Side-chain changes in a minibinder against a SecDF P1 head subdomain protein

A site made mostly of strands and loops poses a mixed chemical problem: a binder must satisfy exposed backbone groups, serines, glutamines and charges of both signs while also covering hydrophobic side chains. The target here is a SecDF P1 head subdomain domain-containing protein from Bacteroidales, and the binder is a helical protein of 64 residues. All structures are modelled, and the effects on binding are computed estimates that no experiment has tested.

Target sequence: MKLRPVIISILTIPLCGCSSHHKVAGWYPIASDTENTIIGESLVTIKDFEKVVLTTDTFTIDGKTVCQTLIQGKIKADRINDFADATEMMIGQRLGFVFNDSVIMAPQVNARIESGSFQIISPDTTLLRNIYNSINQEIKNN

Starting binder sequence: MSLAEQLYEIVKPFEEKHRKNGELFIEKADRQGLEALLERALRYAEKGPEALIDFVDRQLIGMN

The two are predicted to dock like this:
């Protein structure tokens, strides 16, 4: 007569926290103003990326050479028009790159983007390398 | 006339207009940022017109 009723069930339910849904990294609509709230479905995700390059641009400001590390990316040919149409609908609104459920940057869309070319900029070069490696791993696995 | 000189002639009237209007967004830092953007654009243009188009498009959601 030994019953062990309840405690295990409680622990297993939280372990079913596999119901937690992480957003696939990609470009998402972001609320206006002070919050970086993701307000809709992605326009494109890293599954739609054809190519990414981690690079450093150099240029001159006030007579000094500045180096900026960035990711340059290109959308797959069969999604370029979808991205162009979506960016046109979002002119004046914010589009954010999301990675590990964090908004990395959320610039305003200034015009329709016809070529499927984008960039990801951050002062955190370690973060950029992690993003680059994650995207390349996705591209290579598909 | 070089491509760099042509681009400068296009930008110059806008710079003069903003300076005369006393607009603070044409401060030294904003002008230097525009000059750096043009420097980068010319560098990509040397690689070909497709590279320039891609560069410009990348700025449309990467810079405001």
């Amino acid at each position: 007569m030994k019953l062990r009723p309840v405690i295990i069930s409680i622990l297993t339910i939280p372990l079913c926290g596999c119901s937690s849904h992480h957003k696939v990294a990609g470009w998402y609509p972001i609320a206006s103003d002070t919050e970086n709230t993701i307000i809709g479905e992605s326009l494109v995700t890293i599954k739609d990326f054809e190519k990414v390059v981690l690079t450093t641009d150099t240029f001159t400001i006030d007579g000094k050479t500045v180096c900026q590390t960035l990711i340059q990316g290109k959308i797959k040919a069969d999604r370029i028009n979808d991205f162009a149409d979506a960016t046109e609908m979002m002119i004046g609104q914010r589009l954010g790159f999301v990675f590990n459920d964090s908004v990395i940057m959320a610039p305003q869309v200034n015009a329709r983007i016809e070529s499927g070319s984008f960039q990801i900029i951050s002062p955190d070069t370690t973060l950029l390398r992690n993003i680059y490696n994650s995207i390349n791993q996705e591209i290579k696995n598909n | 006339m070089s491509l760099a000189e042509q681009l400068y002639e296009i930008v110059k009237p806008f710079e003069e207009k903003h300076r005369k209007n006393g607009e603070l967004f044409i401060e030294k830092a904003d002008r230097q940022g525009l000059e750096a953007l043009l420097e980068r654009a010319l560098r990509y243009a040397e690689k070909g017109p497709e590279a320039l188009i891609d560069f410009v498009d990348r700025q449309l959601i990467g810079m405001n």

Initially, binder helix 3 lies against the target strand around Phe59, while helix 4 and the tail meet the stretch from target Pro107 to Gln119. Each candidate is made from, and compared with, the reference, meaning the best design so far.

1. R58F yields a binder predicted to grip the target less firmly than the reference. Binder Arg58, in helix 4, rests against target Gln72, Ser117, Phe118 and Gln119, whereas the phenylalanine variant has no reliable placement. A rigid, nonpolar ring may suit this largely polar patch poorly. Arg58 stays.

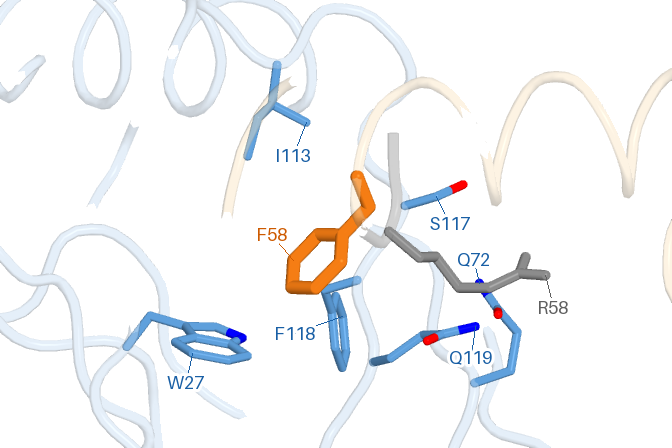
R58F near target Gln72, Ser117, Phe118 and Gln119, with the old side chain in gray, the new one in orange and target residues in blue. Each close-up shows one of several predicted models, with close polar atoms joined by dashes; some don't hold up in repeat predictions, and the text doesn't count them.

2. Modelling places G62Q far above the reference. Binder Gly62, in helix 4, only grazes target Met105, Pro107, Gln119 and Ile121; glutamine settles against Ile121. The binder also shifts, bringing its Arg19 and Lys20 to the target loop around Arg112 and drawing its Ala36 and Glu39 off target Phe59. The gain may reflect the added packing, the repositioning or both. This candidate becomes the reference.

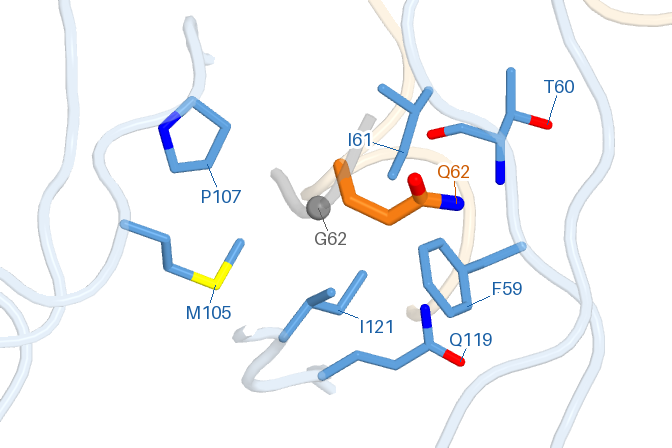
G62Q with target Met105, Pro107, Gln119 and Ile121.

3. Given N64Q, the binder is expected to bind far worse. Its terminal Asn64 lightly touches target Pro107 and Gln108, and with glutamine no dependable complex emerges. Such faint contacts do not explain so large a cost for an added methylene. The change is dropped.

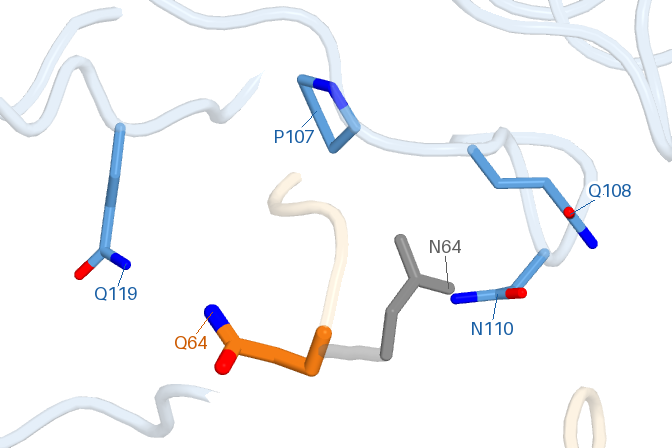
N64Q superimposed on the earlier pose, near target Pro107, Gln108 and Asn110.

4. For Q59M, the computed verdict is strongly destabilizing for binding. Binder Gln59, in helix 4, only brushes target Gln119, yet the methionine variant cannot be placed with confidence. Loss of an amide beside a polar partner may matter, although the contact is thin evidence. Gln59 remains.

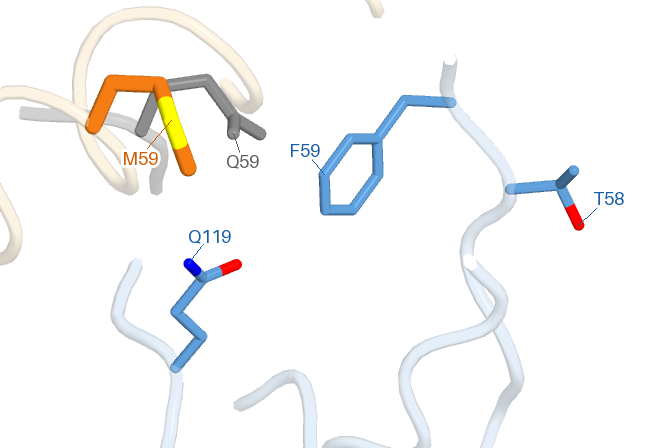
Q59M with target Thr58, Phe59 and Gln119.

5. R31K gives a binder predicted to hold the target more firmly. Neither side chain at this helix 2 position keeps steady contact with the target, so the effect appears indirect. The pose moves: binder Asn21 replaces Arg19 in hydrogen bonding to the backbone of target Arg112, and binder Lys20 leaves that arginine, possibly easing repulsion between positive charges. Binder Arg40 also gains packing against target Phe59. Lys31 is carried forward with Gln62.

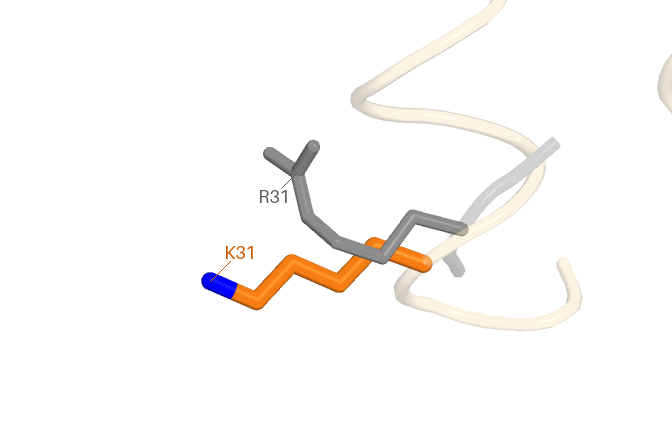
R31K, with no target residue close enough to be drawn.

6. The calculation puts D57Y far below the reference. Binder Asp57, in helix 4, lies against target Ile113 and hydrogen bonds to the backbone of Glu114 and Ser115 and to the Ser115 side chain. The variant finds no credible pose, plausibly because a bulky ring cannot reproduce a compact carboxylate's fit to this loop. Aspartate is retained.

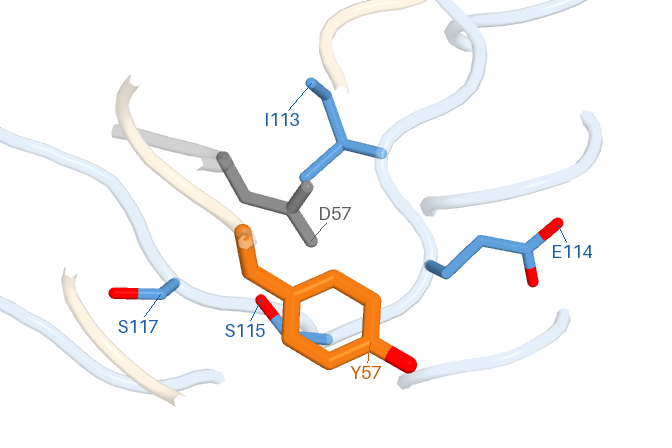
D57Y overlaid on the earlier pose, beside target Ile113, Glu114 and Ser115.

7. With R58T, the binder is expected to bind far worse. Threonine still meets target Ser117, Phe118 and Gln119, but lacks the contact with Gln72 and the hydrogen bonds to Ser117 and Gln119 present with arginine. Short reach and a branched shape unfavorable in helices may both contribute. The reference stands.

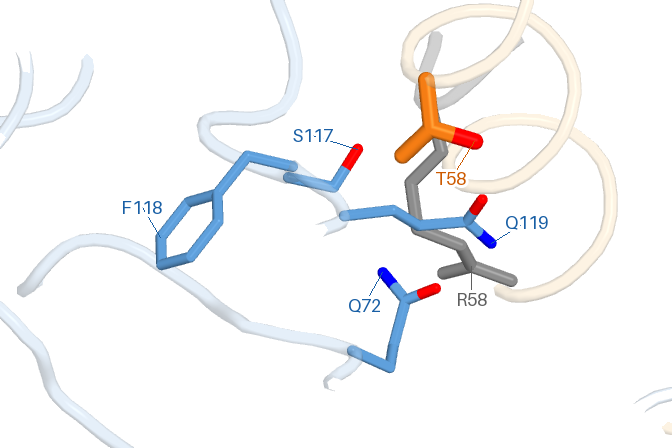
R58T with target Gln72, Ser117, Phe118 and Gln119.

8. D57S is predicted to be strongly destabilizing for binding. Aspartate's hydrogen bonds to target Glu114 and Ser115 give way to a complex too uncertain to interpret. Since a small residue fares poorly as well as tyrosine, loss of the carboxylate seems a better explanation than bulk alone. The change is discarded.

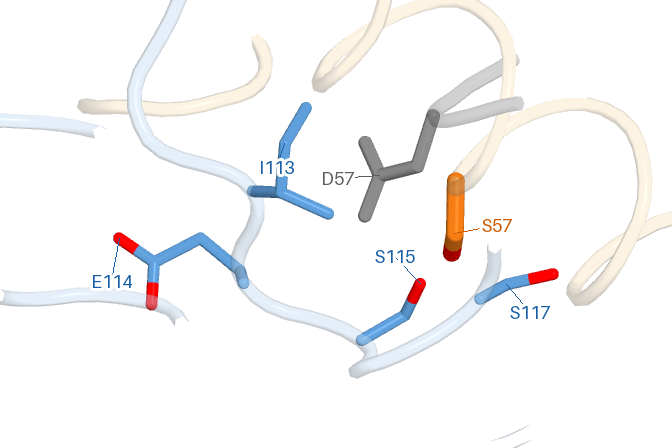
D57S laid over the earlier pose, beside target Ile113, Glu114 and Ser115.

9. L60W produces a binder with a much weaker modelled grip. Binder Leu60, in helix 4, sits against target Ala111 and hydrogen bonds through its backbone to Asn110. Tryptophan reaches Ile113 as well but lacks that bond, and binder Asn21 loses its bond to target Arg112. The larger ring may disturb the fit along this loop. Leu60 stays.

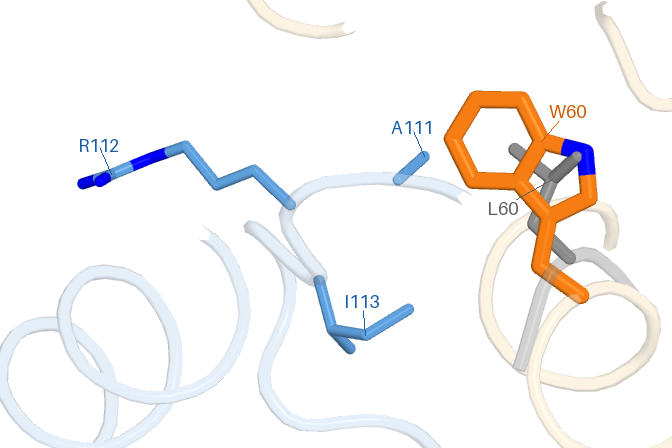
L60W with target Ala111, Arg112 and Ile113.

10. Modelling of N64Q, now alongside Lys31, places it above the reference. Binder Asn64 has no persistent contact here, and glutamine just reaches target Asn110. Binder Asp54 gains a hydrogen bond to target Ser117, while binder Arg58 and Gln62 lose hydrogen bonds. These exchanges do not clearly explain the gain, but the contrast with candidate 3 shows how a prediction can depend on the surrounding sequence. Gln64 is adopted.

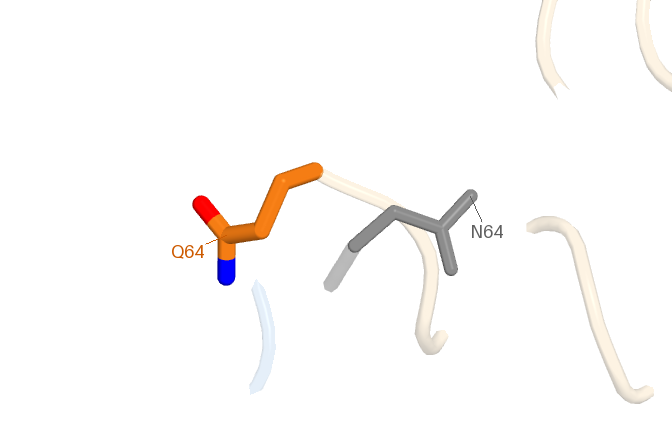
N64Q, with no target residue near enough to appear.

11. If given I53T, the binder is predicted to bind far worse. Binder Ile53, in helix 4, only skims target Ser115, and the threonine variant has no trustworthy pose. The contact offers little explanation; isoleucine might instead support the binder's own fold. It is kept.

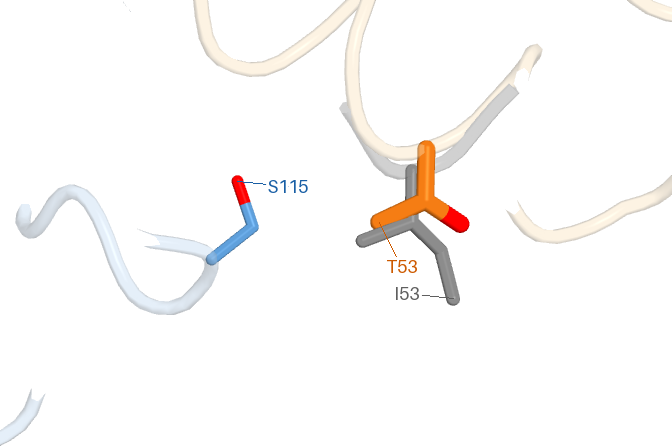
I53T beside target Ser115.

12. For R43K, the computed verdict is roughly neutral for binding. Binder Arg43, in helix 3, makes marginal contact with target Thr58, and lysine has no lasting partner. Exchanging positive residues at the periphery apparently matters little here. The reference is unchanged.

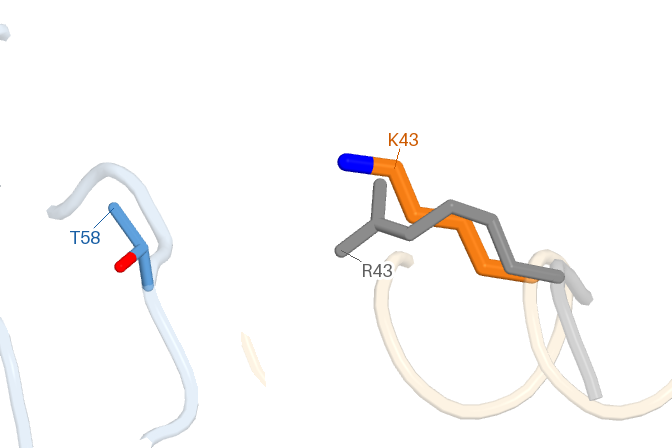
R43K beside target Thr58.

13. R58N yields a binder expected to grip less firmly. Asparagine preserves packing with target Ser117, Phe118 and Gln119 and adds hydrogen bonds to Gln72, Ser117 and the Phe118 backbone. However, binder Tyr44, Asp54 and Gln59 lose their bonds to target Gln72, Ser117 and Gln119, respectively, so the new bonds may largely displace existing ones. Arg58 is retained.

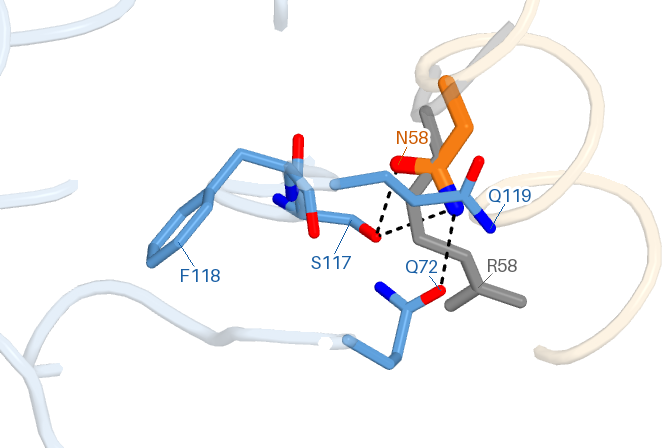
R58N with target Gln72, Ser117, Phe118 and Gln119.

14. The prediction ranks D57E far below the reference. Glutamate keeps the charge and the hydrogen bonds to target Glu114 and Ser115, but binder Leu60 loses its backbone pairing with target Asn110, and binder Lys17 leaves Glu114. New helix 3 contacts do not compensate. The longer side chain may push the binder out of register, which with the tyrosine and serine results suggests that both length and chemistry matter. Aspartate stays.

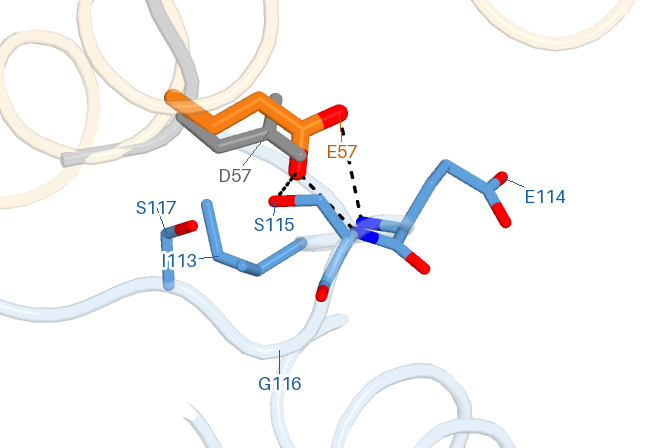
D57E with target Ile113, Glu114, Ser115 and Gly116.

15. Carrying E50M, the binder is expected to bind much worse. Binder Glu50, in helix 4, has no stable target contact, yet the variant lacks a reliable bound arrangement. The interface contacts leave this unexplained, and the change is not kept.

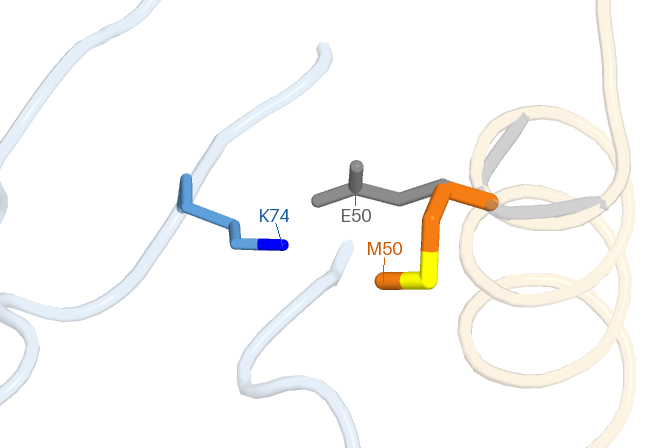
E50M superimposed on the earlier pose, near target Lys74.

16. D54Y is computed to be strongly destabilizing for binding. Binder Asp54, in helix 4, forms a salt bridge with target Lys74 and hydrogen bonds to Ser115 and Ser117. With tyrosine, the binder's position becomes uncertain, probably because a large neutral ring cannot serve this charged, polar cluster. Asp54 remains.

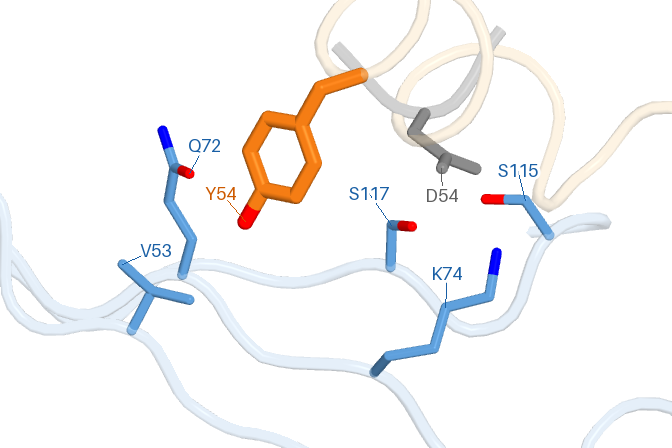
D54Y overlaid on the earlier pose, near target Lys74, Ser115 and Ser117.

17. R58E gives a binder predicted to hold the target less firmly. Glutamate still lies against target Ser117, Phe118 and Gln119 and gains hydrogen bonds to Gln72 and Ser117, but loses arginine's packing against Gln72. No replacement tried here shows that packing, which may be worth more than added hydrogen bonds. The reference stands.

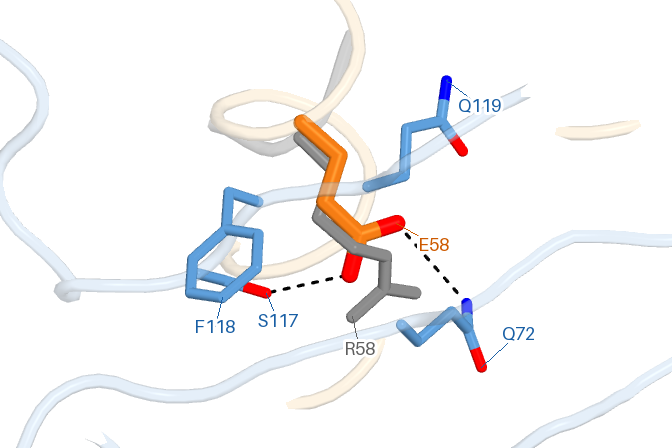
R58E with target Gln72, Ser117, Phe118 and Gln119.

18. Modelling sets L24N far below the reference. Binder Leu24, in helix 2, has only glancing contact with target Asn110 and Ala111, and the variant gives no convincing complex. Those contacts hardly account for the loss; a polar amide may instead upset packing within the binder. Leu24 is kept.

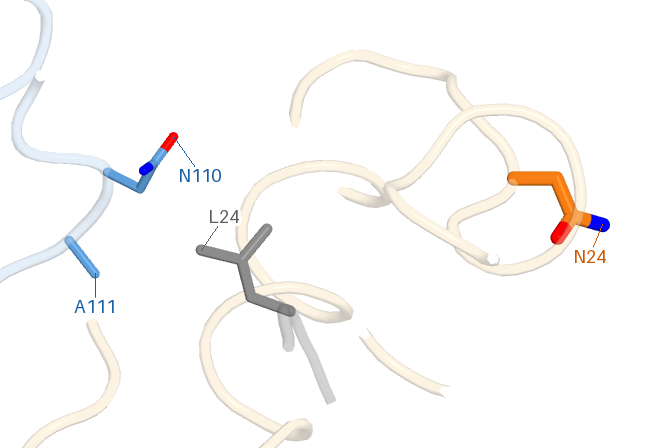
L24N laid over the earlier pose, near target Asn110 and Ala111.

19. With Q59H, the binder is predicted to bind far worse. Binder Gln59 now hydrogen bonds to target Gln119, while the histidine variant cannot be positioned reliably. Together with the methionine result, this suggests a preference for a flexible amide. Gln59 stays.

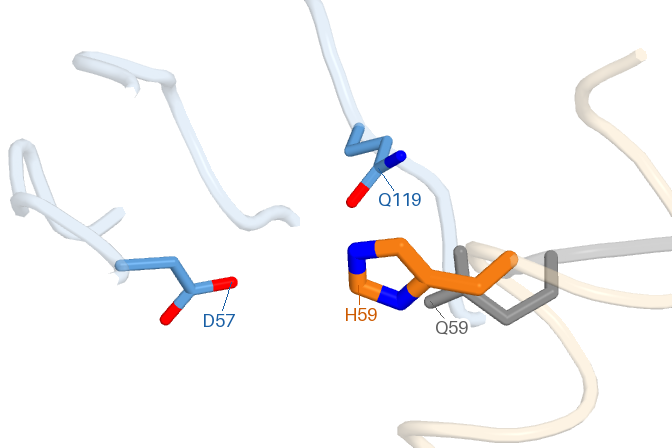
Q59H with target Asp57 and Gln119.

The best design overall is candidate 10, which carries R31K+G62Q+N64Q. Its interface is modelled with confidence, and it is predicted to bind far better than the starting design.

Final binder sequence: MSLAEQLYEIVKPFEEKHRKNGELFIEKADKQGLEALLERALRYAEKGPEALIDFVDRQLIQMQ

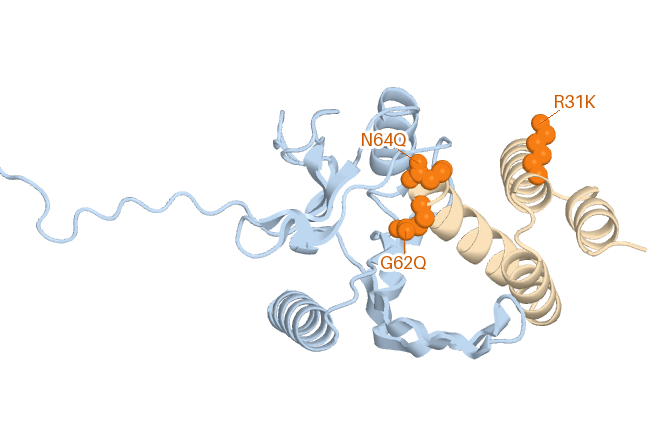
The whole final complex, with the target in pale blue, the binder in pale orange and the side chains of R31K+G62Q+N64Q as orange spheres.

The predictions favor an interface carried by binder helix 4. Its Asp54 supplies a carboxylate to target Lys74 and the nearby serines, and its Asp57 fits the target loop at Glu114 and Ser115. The long binder Arg58 spans target Gln72 and Ser117 to Gln119, and binder Gln59 offers an amide to Gln119. Aliphatic residues provide hydrophobic cover: binder Leu60 meets target Ala111 while pairing with the Asn110 backbone, and binder Ile61 contacts target Phe83, Pro107, Ile113 and Phe118. On the flanks, binder Asn21 and Lys28 engage the target loop, and binder Arg40 forms a salt bridge with target Asp57, although these three positions, like Ile61, are not varied.

The predictions also favor binder Gln62 and Lys31 and, with both present, Gln64, all outside the main final contacts. They disfavor aromatic rings at binder positions 54 and 57 to 60, a longer or shorter side chain at 57, a shorter one at 58 and methionine at 59. They also disfavor the replacements tried at binder Leu24, Glu50 and Ile53, so sparse contact with this target does not make a position safe to change.